Scientist: The target is a lipocalin-like domain-containing protein from an unclassified Geobacter, or possibly one domain of it. Its sequence is: MKRSLCLITIFMLIAIGCSKPETRLIGKWKSPTVQGFVAEFNKDNTGFTSTVVPGHAGKIAAEMNKLPFKWTISKDGKIKINEDKAEYFGKLAGNTLELEVNGATVVLEKAK

Our starting design is a 92-residue minibinder: QKFNFANSLRNRIKDDKAFRDKMRRKLEELKNITKEEAIEVKAILLVNAGLSISDFADIFGIDEEPLEKSLDELIRKNSPEVRELAREVLAQ

In silico complex, binder last:
Amino acid sequence: MKRSLCLITIFMLIAIGCSKPETRLIGKWKSPTVQGFVAEFNKDNTGFTSTVVPGHAGKIAAEMNKLPFKWTISKDGKIKINEDKAEYFGKLAGNTLELEVNGATVVLEKAK
Amino acid sequence: QKFNFANSLRNRIKDDKAFRDKMRRKLEELKNITKEEAIEVKAILLVNAGLSISDFADIFGIDEEPLEKSLDELIRKNSPEVRELAREVLAQ
Repeated sequence: MKRSLCLITIFMLIAIGCSKPETRLIGKWKSPTVQGFVAEFNKDNTGFTSTVVPGHAGKIAAEMNKLPFKWTISKDGKIKINEDKAEYFGKLAGNTLELEVNGATVVLEKAK
Repeated sequence: QKFNFANSLRNRIKDDKAFRDKMRRKLEELKNITKEEAIEVKAILLVNAGLSISDFADIFGIDEEPLEKSLDELIRKNSPEVRELAREVLAQ
């Protein structure tokens, strides 16, 4: 009885999280095609990108080459990113994030 | 296909003095790593920024020869994509 109620509650919380584009975007993303490329979106509308090479030196370098940005997202999942002097656009579709820059597209998937 | 975020790192290093100075300080203050690892960190940053060896070395006051040797090691030890990026840097 109590375990069944907990499962229903967990499903409802997961469903609520999946219904809002902002909540789905918040978190860590990595590209399956551009090796090492990661993006993180924070609750305060900040974030960063970086490139992670495997190994100890790669982790240190990844911390040093973070590029911070600010972001907004519309109700239809369209994303605007402002990174220093540049503006980038993207789209959130389910668990897939597409970033578009001057005709180039990078696909990212949610990381855990 | 060149992704613009890599170009953004290059532009920040070239054009943003505050960003460049912060990175230089972090590089100078590296601790608890070997001399070889410190050179490797610099080489990885160079590859990620896509700068020439000479430009990166001039900007950060780093010797070119150890960087070049470390790029050769990255080519040997890493994935095809990192290997290609490192080769592009060496070709500049």

Where on the target does it sit?

Colleague: All structures and binding effects here are computed, not measured. The site combines a target helix carrying Ala57, Ile60, Ala61 and Met64 with strands carrying Phe37, Thr49, Leu67, Tyr88 and Val101. It is largely nonpolar, but includes the acidic Glu83 and Asp84. The binder's first helix lies mainly against the strands, while its second and third meet the target helix. Each round mutates the best design so far, the template.

Scientist: Where does the glutamate 40 to leucine variant stand relative to the starting design?

Colleague: It is predicted to be ahead, and becomes the template. Glutamate, in the binder's third helix, rests against target Ala57, which leucine only grazes. Elsewhere, binder Phe3 gains target Val101 and binder Phe5 gains target Ser50 and Thr51, while binder Leu30, Leu45 and Glu81 lose contacts. The benefit may come from that shift toward the strands, since the local contact doesn't explain it.

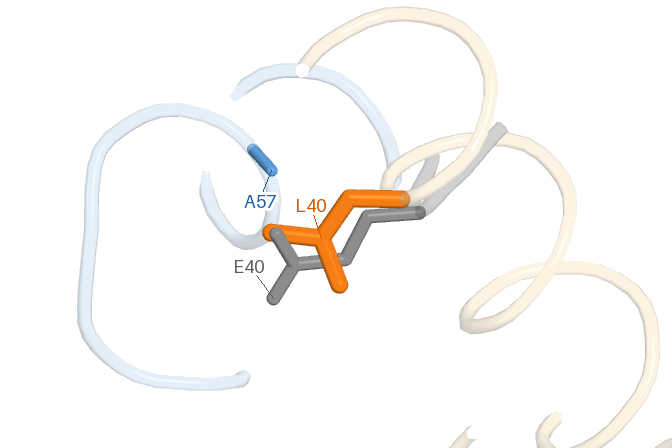
Glutamate 40 to leucine beside target Ala57, with the old side chain gray, the new one orange and the target's residues blue. Here and below, any dashes link polar atoms that lie close in one sampled model; a bond that most other predictions lack is treated as absent in the text.

Scientist: Say we change isoleucine 44 to leucine. Gain, loss, or no real change in binding?

Colleague: A predicted loss. From the third helix, isoleucine covers target Val53, Ala57 and Ala61. Leucine misses Ala57, and binder Asn48 loses its hydrogen bond to target Asn65. The two side chains are the same size, so the position of the branch probably matters.

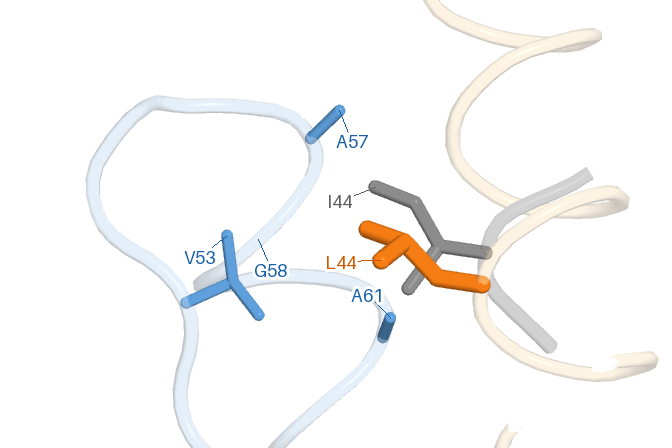
Isoleucine 44 to leucine, with target Val53, Ala57 and Ala61.

Scientist: Does arginine 12 to proline cost us anything?

Colleague: Yes, a great deal of predicted binding. Arginine, in the first helix, lies against target Leu67 and forms salt bridges with target Glu83 and Asp84. The variant has no reliable placement on the target. Proline removes the charge and tends to break helices, and either could be responsible.

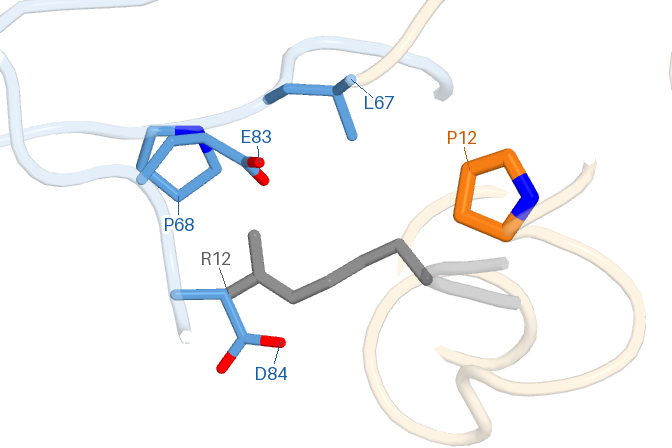
Arginine 12 to proline, laid onto the template's pose near target Leu67, Glu83 and Asp84.

Scientist: After glutamine 1 to serine and leucine 9 to phenylalanine, how well does it bind?

Colleague: It is expected to bind far less well. At the binder's tip, serine gives up glutamine's faint contact with the target's Asn102 to Ala104 stretch. In the first helix, phenylalanine meets target Asn65 and Leu67, just as leucine does. Nearby, binder Phe3 loses target Phe37, and binder Phe5 trades target Ser50 and Thr51 for Val101. Disturbed aromatic packing may be the cause, but neither mutation can be singled out.

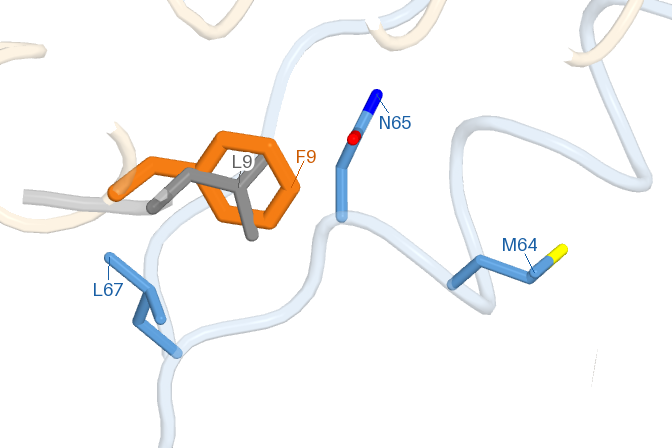
Leucine 9 to phenylalanine, with target Met64, Asn65 and Leu67.

Scientist: Where do phenylalanine 5 to methionine, arginine 12 to leucine and phenylalanine 19 to tyrosine together leave us against the template?

Colleague: Far behind in the predictions, with no dependable bound structure. In the template, binder Phe5 spreads across target Phe37, Thr49, Ser50, Thr51 and Leu67, and binder Phe19 meets that same leucine from the second helix. Removing the Phe5 ring and the Arg12 salt bridges could plausibly undo the interface, though the three effects are inseparable here.

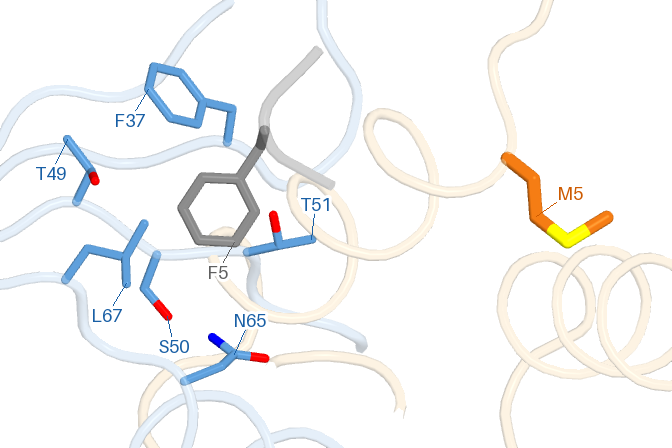
Phenylalanine 5 to methionine, overlaid on the template's pose by target Phe37, Thr49, Thr51 and Leu67.

Scientist: Suppose we introduce lysine 26 to glycine and isoleucine 44 to glutamine. Gain, loss, or neither?

Colleague: A computed loss. Lysine, in the second helix, leans on target Met64, which glycine hardly reaches, and glycine may also loosen the helix. Glutamine keeps target Val53 and Ala61 but drops Ala57, and puts a polar group on a nonpolar patch. Either mutation could hurt.

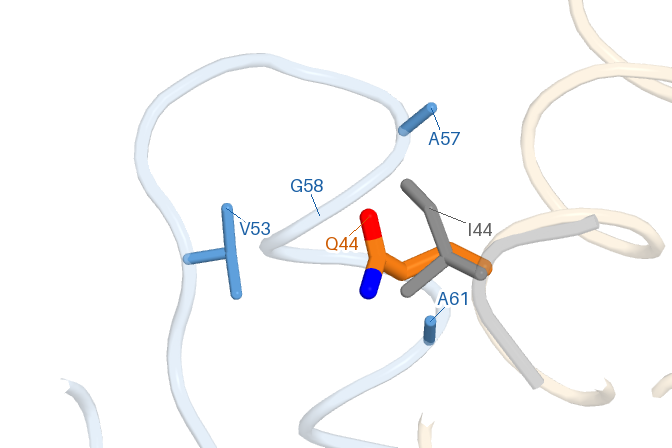
Isoleucine 44 to glutamine, with target Val53, Ala57 and Ala61.

Scientist: Do serine 8 to glutamine and arginine 12 to histidine cost or gain us anything?

Colleague: They cost heavily in the prediction, which finds no convincing complex. Serine, in the first helix, only brushes target Leu67 and Tyr88. Histidine is shorter than arginine and mostly uncharged, so losing the salt bridges to the target's acidic pair is a likely reason, although glutamine may contribute.

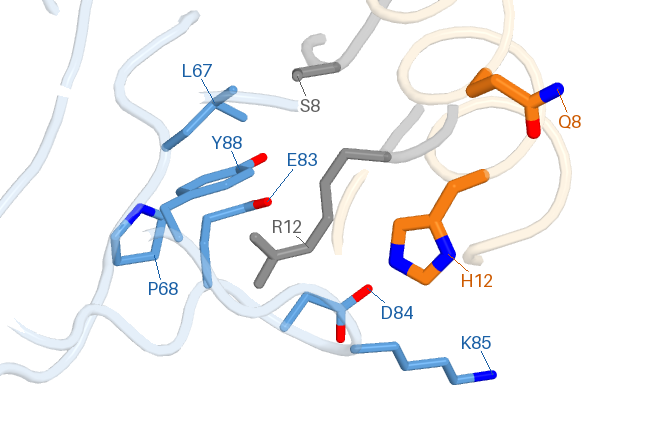
Serine 8 to glutamine and arginine 12 to histidine, laid onto the template's pose near target Leu67, Glu83, Asp84 and Tyr88.

Scientist: With leucine 27 to valine and isoleucine 44 to lysine, how well does it bind?

Colleague: Probably much less well, as the modelled binder finds no settled position. Binder Leu27, in the second helix, touches target Met64, and valine has less reach. Lysine brings a charge to the nonpolar patch of target Val53, Ala57 and Ala61. Burying that charge could be costly, but its effect isn't isolated.

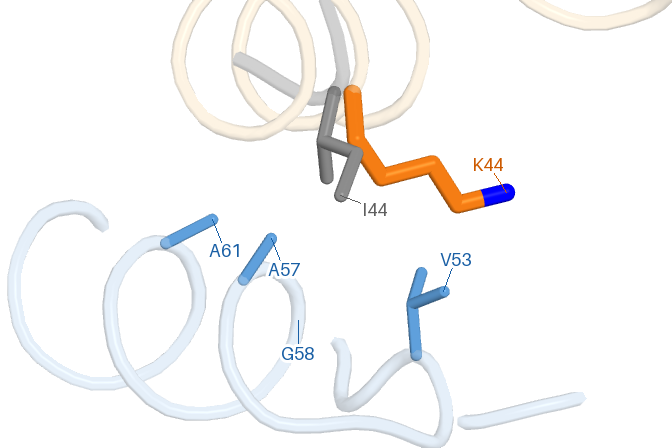
Isoleucine 44 to lysine, overlaid on the template's pose by target Val53, Ala57 and Ala61.

Scientist: How does arginine 12 to isoleucine with leucine 45 to serine compare with the template?

Colleague: It is predicted to fall far behind, without a trustworthy binding arrangement. Isoleucine cannot pair with the target's acids, and serine removes most of a third-helix side chain that covers target Ala61 and Met64. Both charge pairing and nonpolar packing probably suffer.

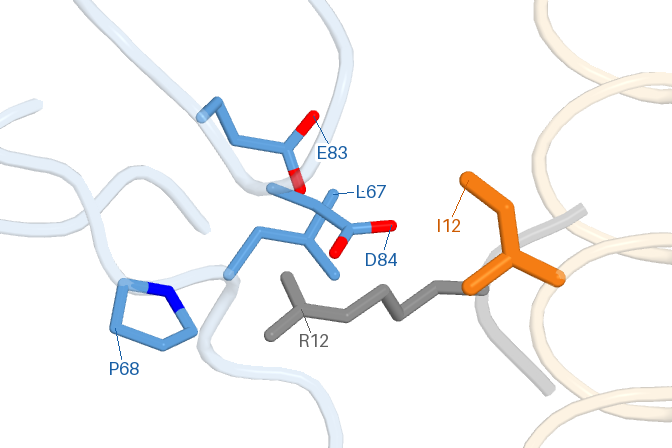
Arginine 12 to isoleucine, laid onto the template's pose near target Leu67, Glu83 and Asp84.

Scientist: Say we engineer in serine 8 to arginine and lysine 26 to aspartate. Gain, loss, or no real change?

Colleague: A predicted gain, and both join the template. Where serine makes little contact, arginine hydrogen-bonds to target Thr49, lies along Leu67 and forms a salt bridge with Glu83, taking over that partner from binder Arg12. Aspartate touches target Met64 as lysine does. The new contacts suggest a role for arginine, though this round doesn't separate the two.

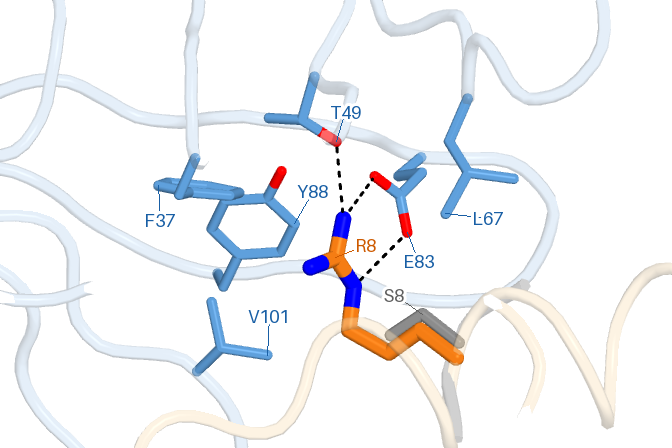
Serine 8 to arginine, with target Thr49, Leu67, Glu83 and Tyr88.

Scientist: Does arginine 8 to isoleucine carry a cost, or does binding hold or improve?

Colleague: The computed cost is large, and the binder can't be placed with confidence. Isoleucine can supply neither the hydrogen bond to target Thr49 nor the salt bridge to target Glu83. Since small serine allows a complex without them, isoleucine's branched shape may also fit poorly.

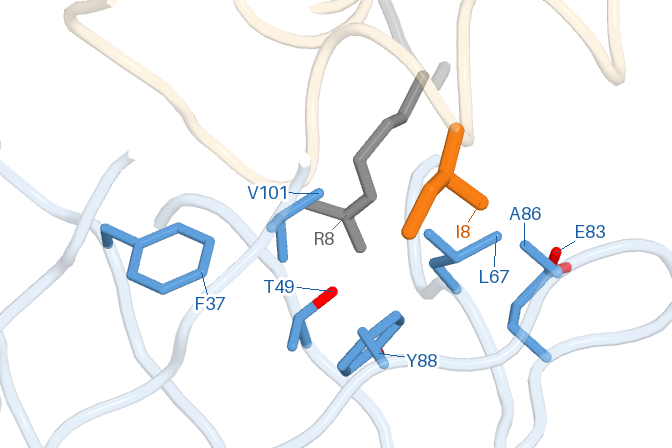
Arginine 8 to isoleucine, with target Thr49, Leu67, Glu83 and Tyr88.

Scientist: After leucine 9 to phenylalanine, phenylalanine 19 to tyrosine and leucine 40 to glutamate, how well does it bind?

Colleague: Better than before, by prediction, so all three carry forward. Tyrosine keeps the ring against target Leu67 and adds hydrogen bonds to the backbone of target Met64 and Lys66. Binder Phe9 retains target Asn65 and Leu67, and the restored binder Glu40 rests on target Ala57. Binder Leu30 and Ile33 also pick up target Met64 and Ile60, respectively. The tyrosine hydroxyl is a plausible contributor, but the gain belongs to the set.

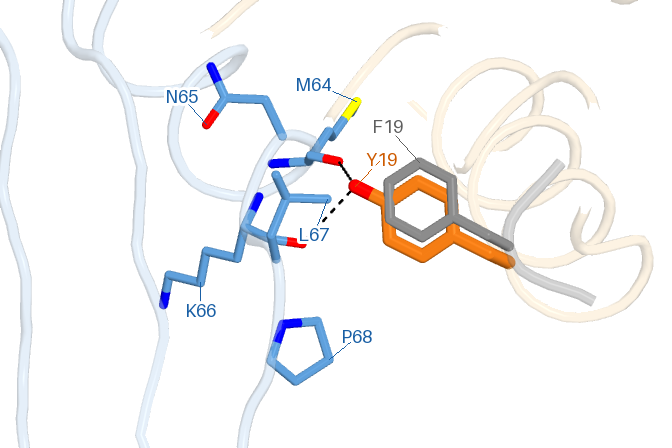
Phenylalanine 19 to tyrosine, with target Met64, Lys66 and Leu67.

Scientist: Where does arginine 8 to tryptophan stand relative to this template?

Colleague: Behind it in predicted binding. Tryptophan covers target Thr49, Leu67, Tyr88 and Val101 and hydrogen-bonds to Tyr88, but gives up arginine's bonds to Thr49 and Glu83. Binder Arg12 regains its salt bridge to target Glu83. These contacts apparently compensate only in part.

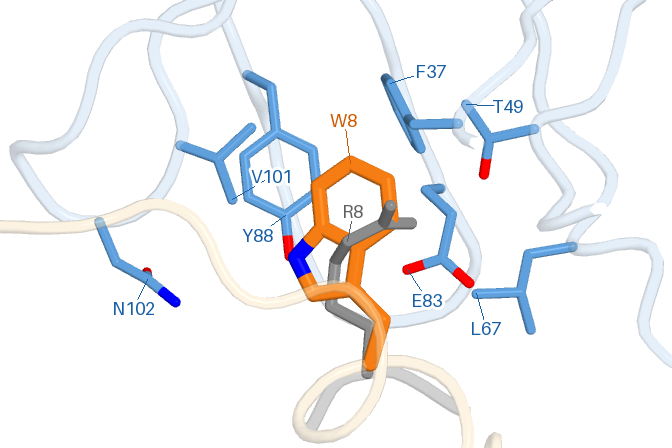
Arginine 8 to tryptophan, with target Thr49, Leu67, Glu83, Tyr88 and Val101.

Scientist: Suppose we change glutamate 81 to tyrosine. Gain, loss, or no real change?

Colleague: No real change is predicted, and the template stays. In the sixth helix, glutamate just skims target Gln35, while tyrosine settles against it. Extra contact with this polar loop residue seems to be worth little.

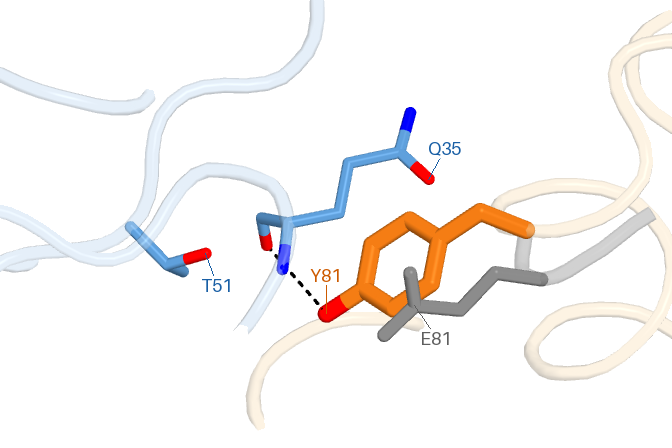
Glutamate 81 to tyrosine, with target Gln35 and Thr51.

Scientist: Do arginine 8 to leucine, phenylalanine 9 to tyrosine and leucine 45 to glutamate cost us anything?

Colleague: Yes, predicted binding drops sharply, and no credible complex emerges. Leucine lacks arginine's polar bonds, tyrosine adds a hydroxyl near target Asn65 and Leu67, and glutamate puts a charge against target Ala61 and Met64. Any of these might contribute.

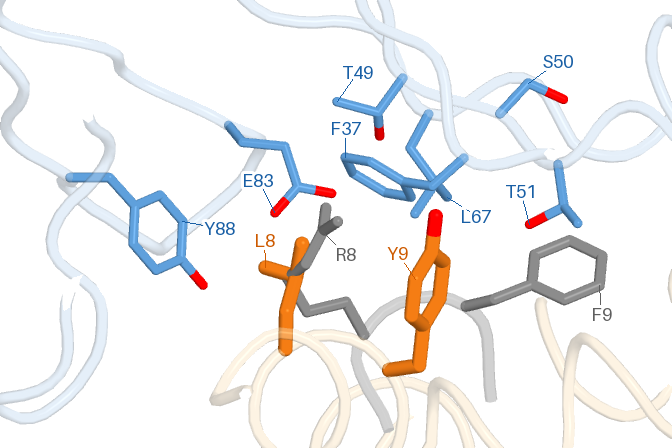
Arginine 8 to leucine and phenylalanine 9 to tyrosine, overlaid on the template's pose by target Thr49, Leu67 and Glu83.

Scientist: After tyrosine 19 to valine, how well does it bind?

Colleague: It is expected to bind less well. Valine makes no lasting contact with the target, losing both the packing on Leu67 and the backbone hydrogen bonds to Met64 and Lys66. Binder Phe5 also slips off target Thr49. Position 19 seems to need the reach of an aromatic ring.

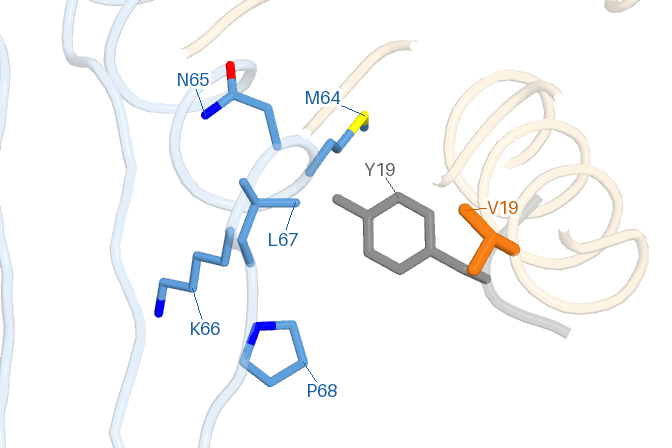
Tyrosine 19 to valine, with target Met64, Lys66 and Leu67.

Scientist: Where does glutamine 1 to arginine with isoleucine 44 to methionine stand?

Colleague: Behind the template, as modelled. Glutamine rests on target Ala104, whereas arginine only brushes it and neighbouring Gly103. Methionine keeps target Val53 and Ala61 but misses Ala57, like leucine and glutamine at that position. This fits a preference for isoleucine's shape, although the mutation at the tip may share the blame.

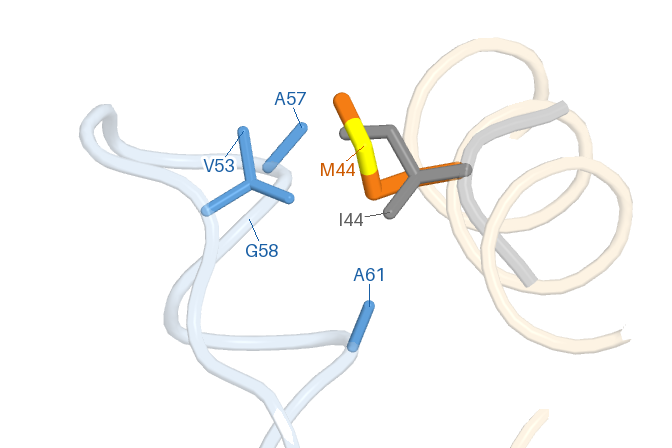
Isoleucine 44 to methionine, with target Val53, Ala57 and Ala61.

Scientist: Which design comes out best overall?

Colleague: The one from round twelve, predicted to bind far better than the start. Its net mutations are serine 8 to arginine, leucine 9 to phenylalanine, phenylalanine 19 to tyrosine and lysine 26 to aspartate. Its sequence is: QKFNFANRFRNRIKDDKAYRDKMRRDLEELKNITKEEAIEVKAILLVNAGLSISDFADIFGIDEEPLEKSLDELIRKNSPEVRELAREVLAQ

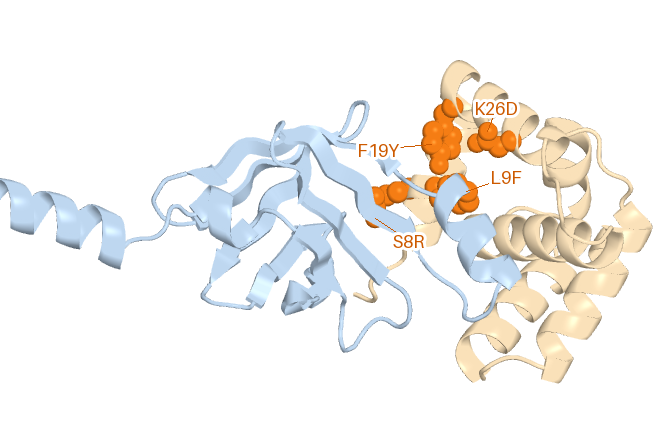
The final complex, with the target pale blue, the binder pale orange and the side chains that differ from the start as orange spheres.

Scientist: So what does this target want from a binder?

Colleague: The predictions favor arginines at binder positions 8 and 12, facing target Glu83 and Asp84, and a tyrosine at 19 that covers target Leu67 and reaches the nearby backbone. Against the target helix they favor nonpolar side chains, especially isoleucine at 44 and probably leucine at 45. Binder Phe3 and Phe5 provide aromatic packing around target Phe37, though their individual worth is untested, as is that of binder Phe9 and Asp26. Positions 40 and 81 look more tolerant.

The predictions argue against replacing either arginine or shrinking position 19. On the less direct evidence of combined mutations, they also disfavor polar or charged side chains at 44 and 45.